Biochemist: The target is a cAMP-binding protein from Brevibacillus: MNRITHLSQFYLLNSLSEESLRLIDQLTSLTPFPKNTCIQTPETFSEGFYFIKQGKVRLYKVNRDGRQFTFDILGEGNVFGEVDLLSLGTREMYIEAIEDCLICKMSKAKFESYLIEHPQLMMKIMKIISDRMVSISQAAENLALLPLQDRIISTLVKLADQFGNPNSSAFQQIDLPLSHQELANFVGASREAVTVALRALAREELIQTGFKSISIQRDKILKKM

The starting design is a 63-residue minibinder: SREIRRMLRADLRMVLFFIDVMFPDEEEKRRLRREAREAARKDVDAFRRFIESLIARYEEQQR

Predicted complex (target, then binder):
């Protein structure tokens, strides 16, 4: 499969002409990252605009105690990075491939030149910026207001919206390997506290857990709210 | 947080770039740039609403 077909499947670029997609392909470098490899640390940050063509990445920070806090998980069609005109908040983050990934990079200089010549791409970026402001507002609200069980439910519902199986009849499985530690990193709690909270949620039949696997019962969650 | 403020400042630079490149009238550009800065200072929801209105204004001009 050629690189132009891959770019046309990329959400940001799917409305561009074949000629524009070929230009983007010439302006980007394609890099594979095997599962569990580090894509970036704050010390190895490199300026650029990155497109995820395949796979999923985790954006996180490490506090002074060595505990991780996961800011987001991004999948196919999402973008990250930082150039002068676009910061996706990743300069001071660790970025890890949580699946095998294929990621495109566009340099700062080529990004600006391309935007001037391609107003449809500029419009899509403006919409992406607008949409993520909703996510920023929602994340700040959840962390400020919710006890641990509710933060876990809110996180699982968000992940199910992004990565959940749409055809599940009772329990919707989240297509991410979610250990108790990984969820703890996401909600800002100890692994032990998350384990206790998950057992309580499972007893209420709001979730099902397995080996690195969590499913939610969306209908029951909504009724309890 | 410091990261969110850095991100929003870069978003403002992108919005100002969009105005400069995509709107031909110099007086309209100056007004839109001023409005963009005011919305960005106010709060995230005000800035988001400004961006959506700017996109709509541009799309209307392309008709």

How does it sit?

Structural biologist: Its first and third helices lie against a largely hydrophobic target surface. Binder Met14, Phe17 and Phe18 gather around target Met122, while binder Val44, Phe47 and Ile51 meet target Met133. At the edge, binder Arg2 and Arg6 pair with target Glu92. Nothing here has been made or assayed; structures and outcomes alike are computed.

Biochemist: Estimate whether valine 15 to alanine improves, impairs or maintains binding.

Structural biologist: It likely improves predicted binding. This first-helix position largely withdraws from target Met126, while binder Met7 gains target Ile129 and Met133, and binder Asp11 loses its salt bridge to target Arg132. The smaller side chain may let the helix settle differently. This mutant becomes the baseline, the design we build on.

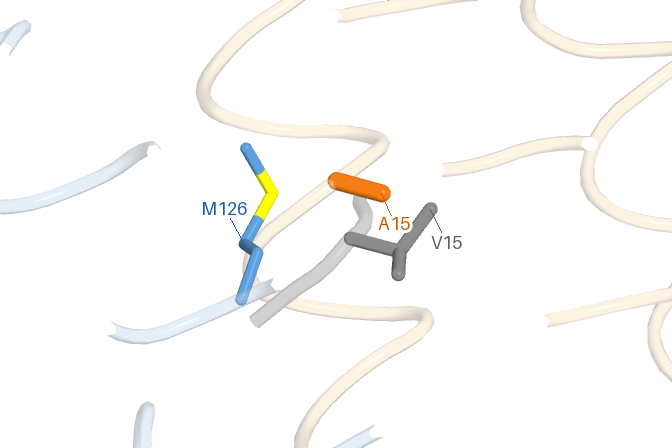
Valine 15 to alanine beside target Met126, with the old side chain gray, the new one orange and target residues blue. The close-ups each come from a single predicted structure, whose polar contacts are dashed; the text goes by what most predictions agree on, which may be fewer bonds.

Biochemist: Can I order arginine 6 to lysine, isoleucine 55 to valine and glutamate 59 to tyrosine without losing binding?

Structural biologist: No, predicted binding drops sharply. In the baseline, Arg6 pairs with target Glu92, and Ile55 and Glu59, on the third helix, touch target Met123. The mutant cannot be placed reliably, so contacts don't identify a culprit.

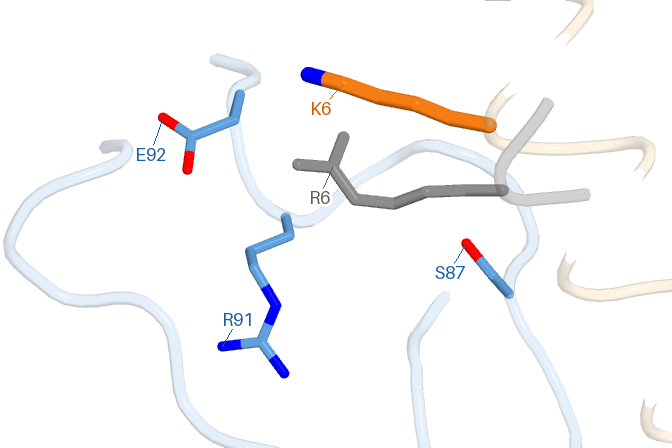
Arginine 6 to lysine, with target Ser87, Arg91 and Glu92.

Biochemist: Tell me whether alanine 10 to glutamine with methionine 14 to leucine affects binding.

Structural biologist: It seems to: modelled binding weakens. Gln10 adds hydrogen bonds to the target loop's backbone at Asp84 and Ser87. Leu14 keeps target Met122 and Met126 but gives up Leu85, Leu86, Leu115 and Ile125. Either substitution, or their combination, could be responsible.

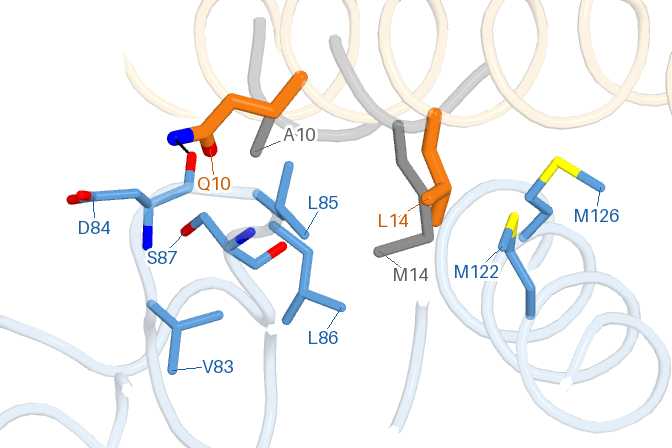
Methionine 14 to leucine and alanine 10 to glutamine, with target Val83 through Ser87, Met122 and Met126.

Biochemist: Would I regret ordering arginine 6 to glutamate, arginine 48 to lysine and isoleucine 55 to leucine?

Structural biologist: Probably; computed binding gets much worse. Lys48 keeps the salt bridge to target Asp131 but sits near the like-charged target Lys127. Glu6 loses the pairing with target Glu92, and Leu55 still meets target Met123. Poorer charge matching is plausible, though no substitution is isolated.

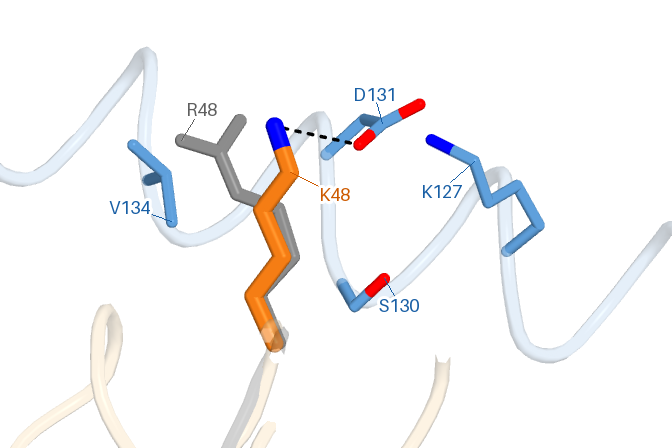
Arginine 48 to lysine, with target Lys127, Ser130, Asp131 and Val134.

Biochemist: I only have budget for mutants that improve binding. Does phenylalanine 18 to leucine qualify?

Structural biologist: It doesn't; predicted binding falls steeply. The ring, on the first helix, nestles among target Pro119, Met122, Met123 and Met126, and with leucine no dependable arrangement emerges. Aromatic rings interact well with methionine, so I infer that hydrophobicity alone is insufficient here.

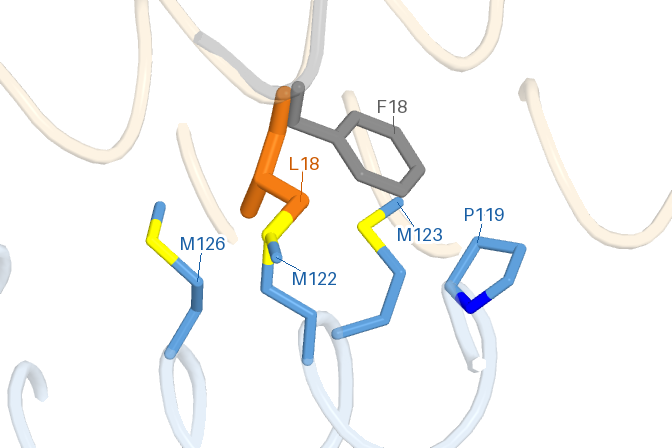
Phenylalanine 18 to leucine, with target Pro119, Met122, Met123 and Met126.

Biochemist: What is your estimate for glutamate 52 to tryptophan?

Structural biologist: It is expected to impair binding. Glu52, on the third helix, forms a salt bridge with target Lys127. Tryptophan still touches that lysine and hydrogen-bonds to target Asp131, but that apparently doesn't repay the lost charge pair. Binder Phe18 also slips off target Pro119.

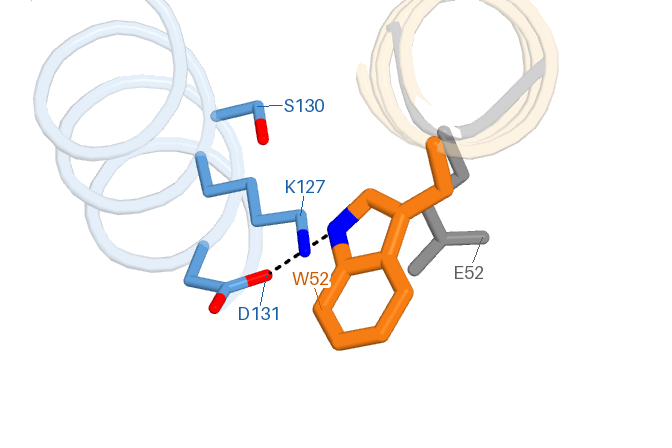
Glutamate 52 to tryptophan, with target Lys127, Ser130 and Asp131.

Biochemist: Can I safely order leucine 8 to aspartate with phenylalanine 18 to methionine?

Structural biologist: No, modelled binding drops a long way, and the binder's placement becomes uncertain. Leu8 normally rests against target Met133, where a carboxylate would probably be unwelcome, and position 18 again loses its ring. Both could contribute.

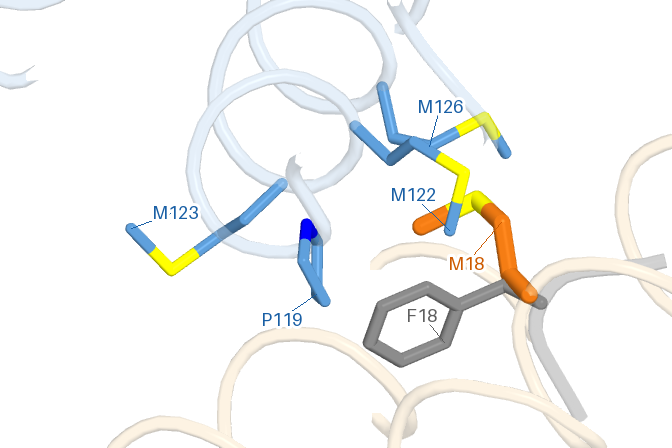
Phenylalanine 18 to methionine, with target Pro119, Met122, Met123 and Met126.

Biochemist: Does aspartate 11 to isoleucine with methionine 22 to tyrosine affect binding?

Structural biologist: It seems to: predicted binding improves. Asp11 touches only target Ile129, whereas isoleucine also reaches Met126, Ser130 and Met133, plausibly suiting that greasy stretch better. Tyr22 keeps the contact with target Pro119 and adds a hydrogen bond to the backbone of target Ile116. Both first-helix substitutions enter the baseline, their shares unresolved.

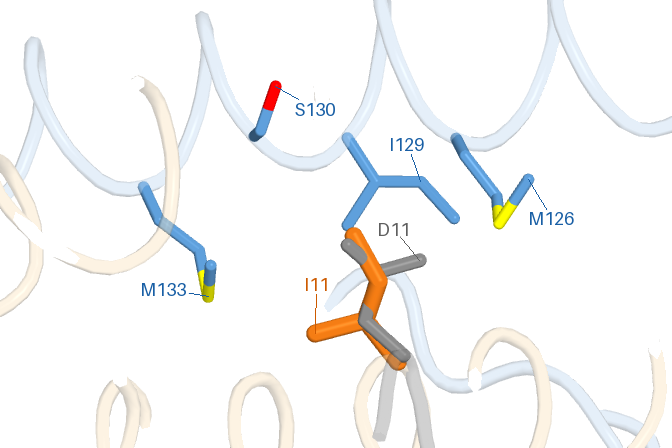
Aspartate 11 to isoleucine, with target Met126, Ile129, Ser130 and Met133.

Biochemist: Would I regret methionine 7 to asparagine, phenylalanine 17 to glutamine and tyrosine 58 to arginine?

Structural biologist: Probably; computed binding gets worse. Asn7 hydrogen-bonds to target Ser87 and Gly89 but leaves Arg132. Gln17 loses target Met122, and Arg58 loses target Pro119. Together they seem to trade useful nonpolar contact for less valuable polar bonds.

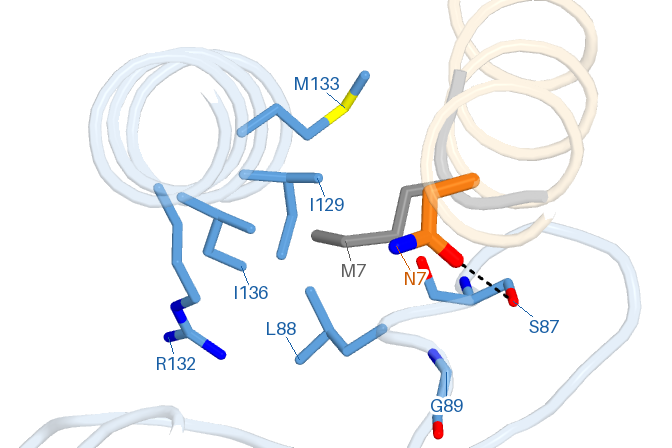
Methionine 7 to asparagine, with target Ser87, Leu88, Gly89, Arg132 and Met133.

Biochemist: Does a mutant with arginine 6 to glycine, methionine 7 to leucine and alanine 15 to glycine earn a place in my budget?

Structural biologist: It doesn't; predicted binding goes far down. Leu7 retains target Leu88 and Met133 but loses Ser87, Gly89 and Arg132. Binder positions 6 and 15 have little contact to lose, though two glycines could destabilize the first helix.

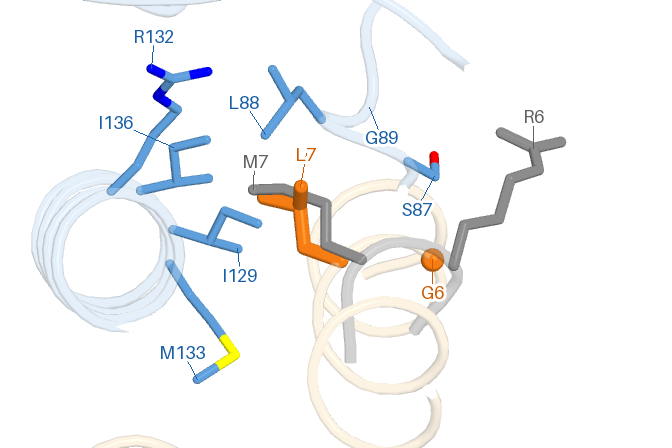
Methionine 7 to leucine and arginine 6 to glycine, with target Ser87, Leu88, Gly89, Arg132 and Met133.

Biochemist: Estimate the effect of arginine 6 to lysine with tyrosine 22 to glutamate.

Structural biologist: It likely maintains modelled binding, so the baseline stays. Position 6 only grazes the target either way. Glu22 remains against target Pro119 without the hydrogen bond to Ile116, suggesting that bond is dispensable.

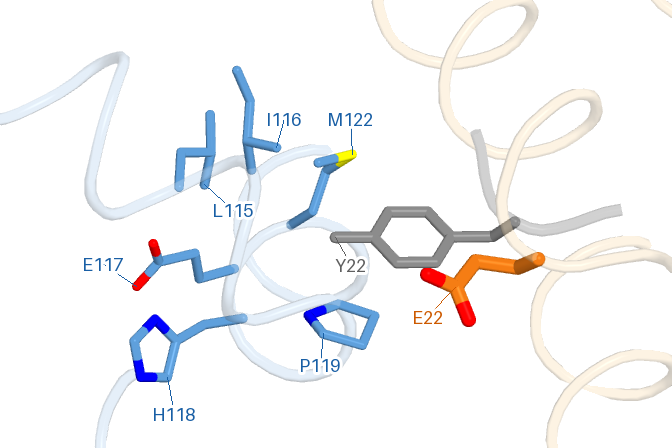
Tyrosine 22 to glutamate, with target Leu115 through Pro119 and Met122.

Biochemist: Can I order arginine 6 to isoleucine without worrying?

Structural biologist: Yes, predicted binding holds steady. Arginine only brushes target Ser87 and Glu92 in this baseline, and isoleucine brushes Ser87, so the charge appears unnecessary. The baseline keeps arginine.

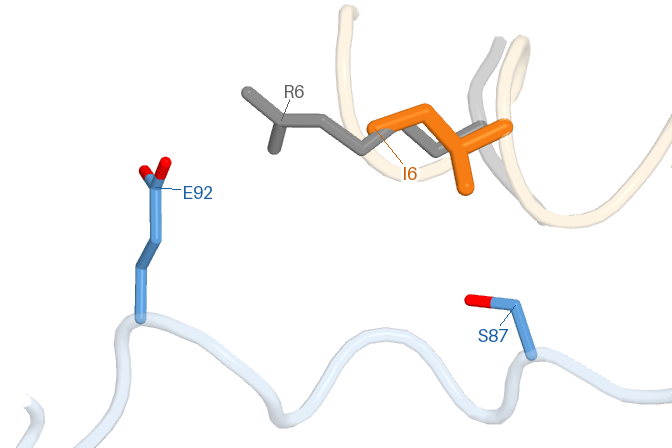
Arginine 6 to isoleucine, with target Ser87 and Glu92.

Biochemist: Tell me whether alanine 10 to phenylalanine with phenylalanine 47 to methionine changes binding.

Structural biologist: It doesn't appear to in the predictions. Phe10 adds target Glu82 and Asp84 to alanine's Leu86 and Ser87, and Met47 firms up a marginal contact with target Met133. Binder Asp45, however, loses target Val134. The added contact brings no net gain, and neither substitution is kept.

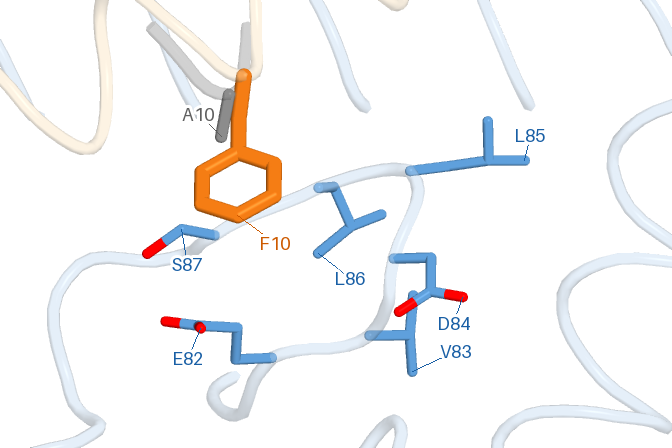
Alanine 10 to phenylalanine, with target Glu82 through Ser87.

Biochemist: Is arginine 48 to valine something I'd regret?

Structural biologist: Probably; computed binding worsens. Arginine lies along target Ser130, Asp131 and Val134 and forms a salt bridge with the aspartate. Valine reaches only Ser130, so length and charge probably both matter.

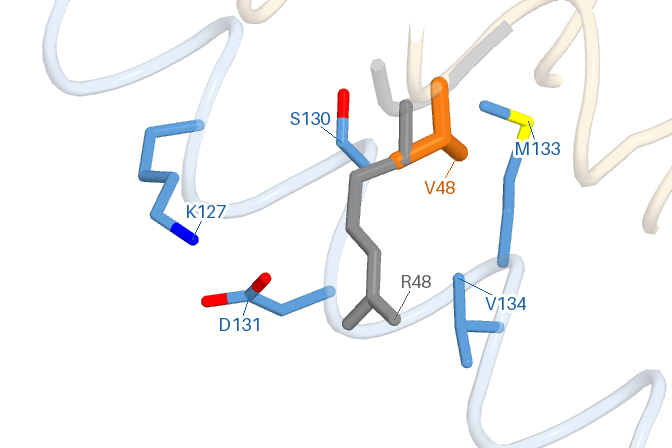
Arginine 48 to valine, with target Ser130, Asp131 and Val134.

Biochemist: On my budget, does leucine 8 to methionine with isoleucine 11 to valine and phenylalanine 17 to leucine qualify?

Structural biologist: It qualifies; predicted binding goes up. Met8 keeps target Met133. Val11 holds target Met126, Ile129 and Met133 while releasing Ser130, and Leu17 holds target Ile116 while releasing Met122. Binder Met7 regains target Ile129, but with several contacts lost, the improvement has no clear explanation. All three join the baseline.

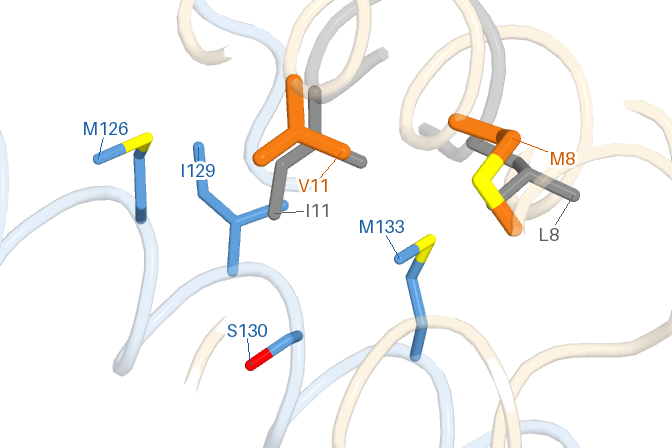
Isoleucine 11 to valine and leucine 8 to methionine, with target Met126, Ile129, Ser130 and Met133.

Biochemist: Does methionine 14 to leucine with valine 44 to proline improve, impair or maintain binding?

Structural biologist: It is expected to maintain it, and the baseline stands. Leu14 exchanges target Leu85 and Leu86 for Met122 while keeping Leu115, Ile125 and Met126. Pro44 touches target Met133 and Val134, as valine does. Leucine at 14 therefore seems tolerable in this setting.

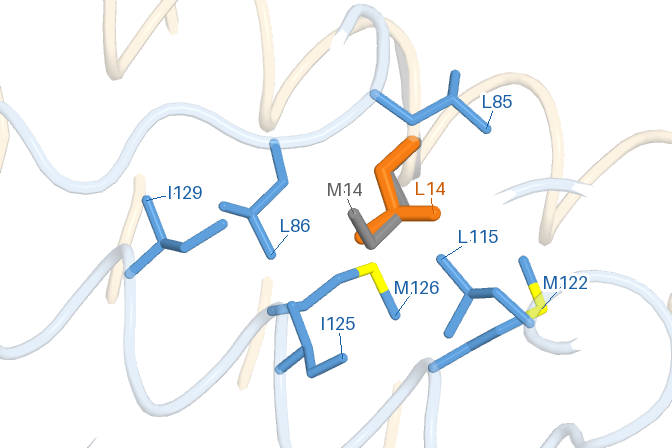
Methionine 14 to leucine, with target Leu85, Leu86, Leu115, Met122, Ile125 and Met126.

Biochemist: Which design comes out best overall?

Structural biologist: The one carrying Met8, Val11, Ala15, Leu17 and Tyr22. Its predicted binding is far better than the starting design's, and its interface is modelled with confidence: SREIRRMMRAVLRMALLFIDVYFPDEEEKRRLRREAREAARKDVDAFRRFIESLIARYEEQQR

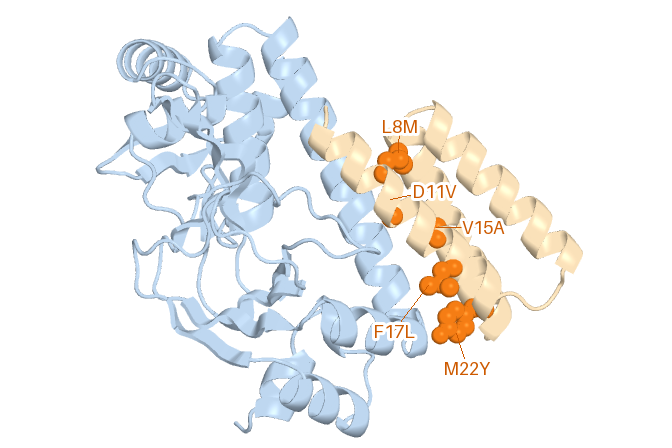
The final complex, with the target pale blue, the binder pale orange and side chains that differ from the start as orange spheres.

Biochemist: So what does this target want from a binder?

Structural biologist: The predictions favor a nonpolar first-helix face against the target's methionine-rich helix. The clearest preference is for aromatic Phe18 among target Pro119, Met122, Met123 and Met126, with a small alanine nearby at binder position 15. Evidence from combined substitutions also supports a branched hydrophobic residue at 11 and methionines at 7 and 8, all meeting target Met133. On the third helix, the predictions favor two charge pairs: Arg48 with target Asp131, and Glu52 with target Lys127.

Binder positions 6 and 22 allow some variety, and extra contact from position 10 shows no benefit in the combinations tried. Avoid removing the ring at 18 or breaking either charge pair, and be wary of glycines in the first helix or polar replacements on its nonpolar face.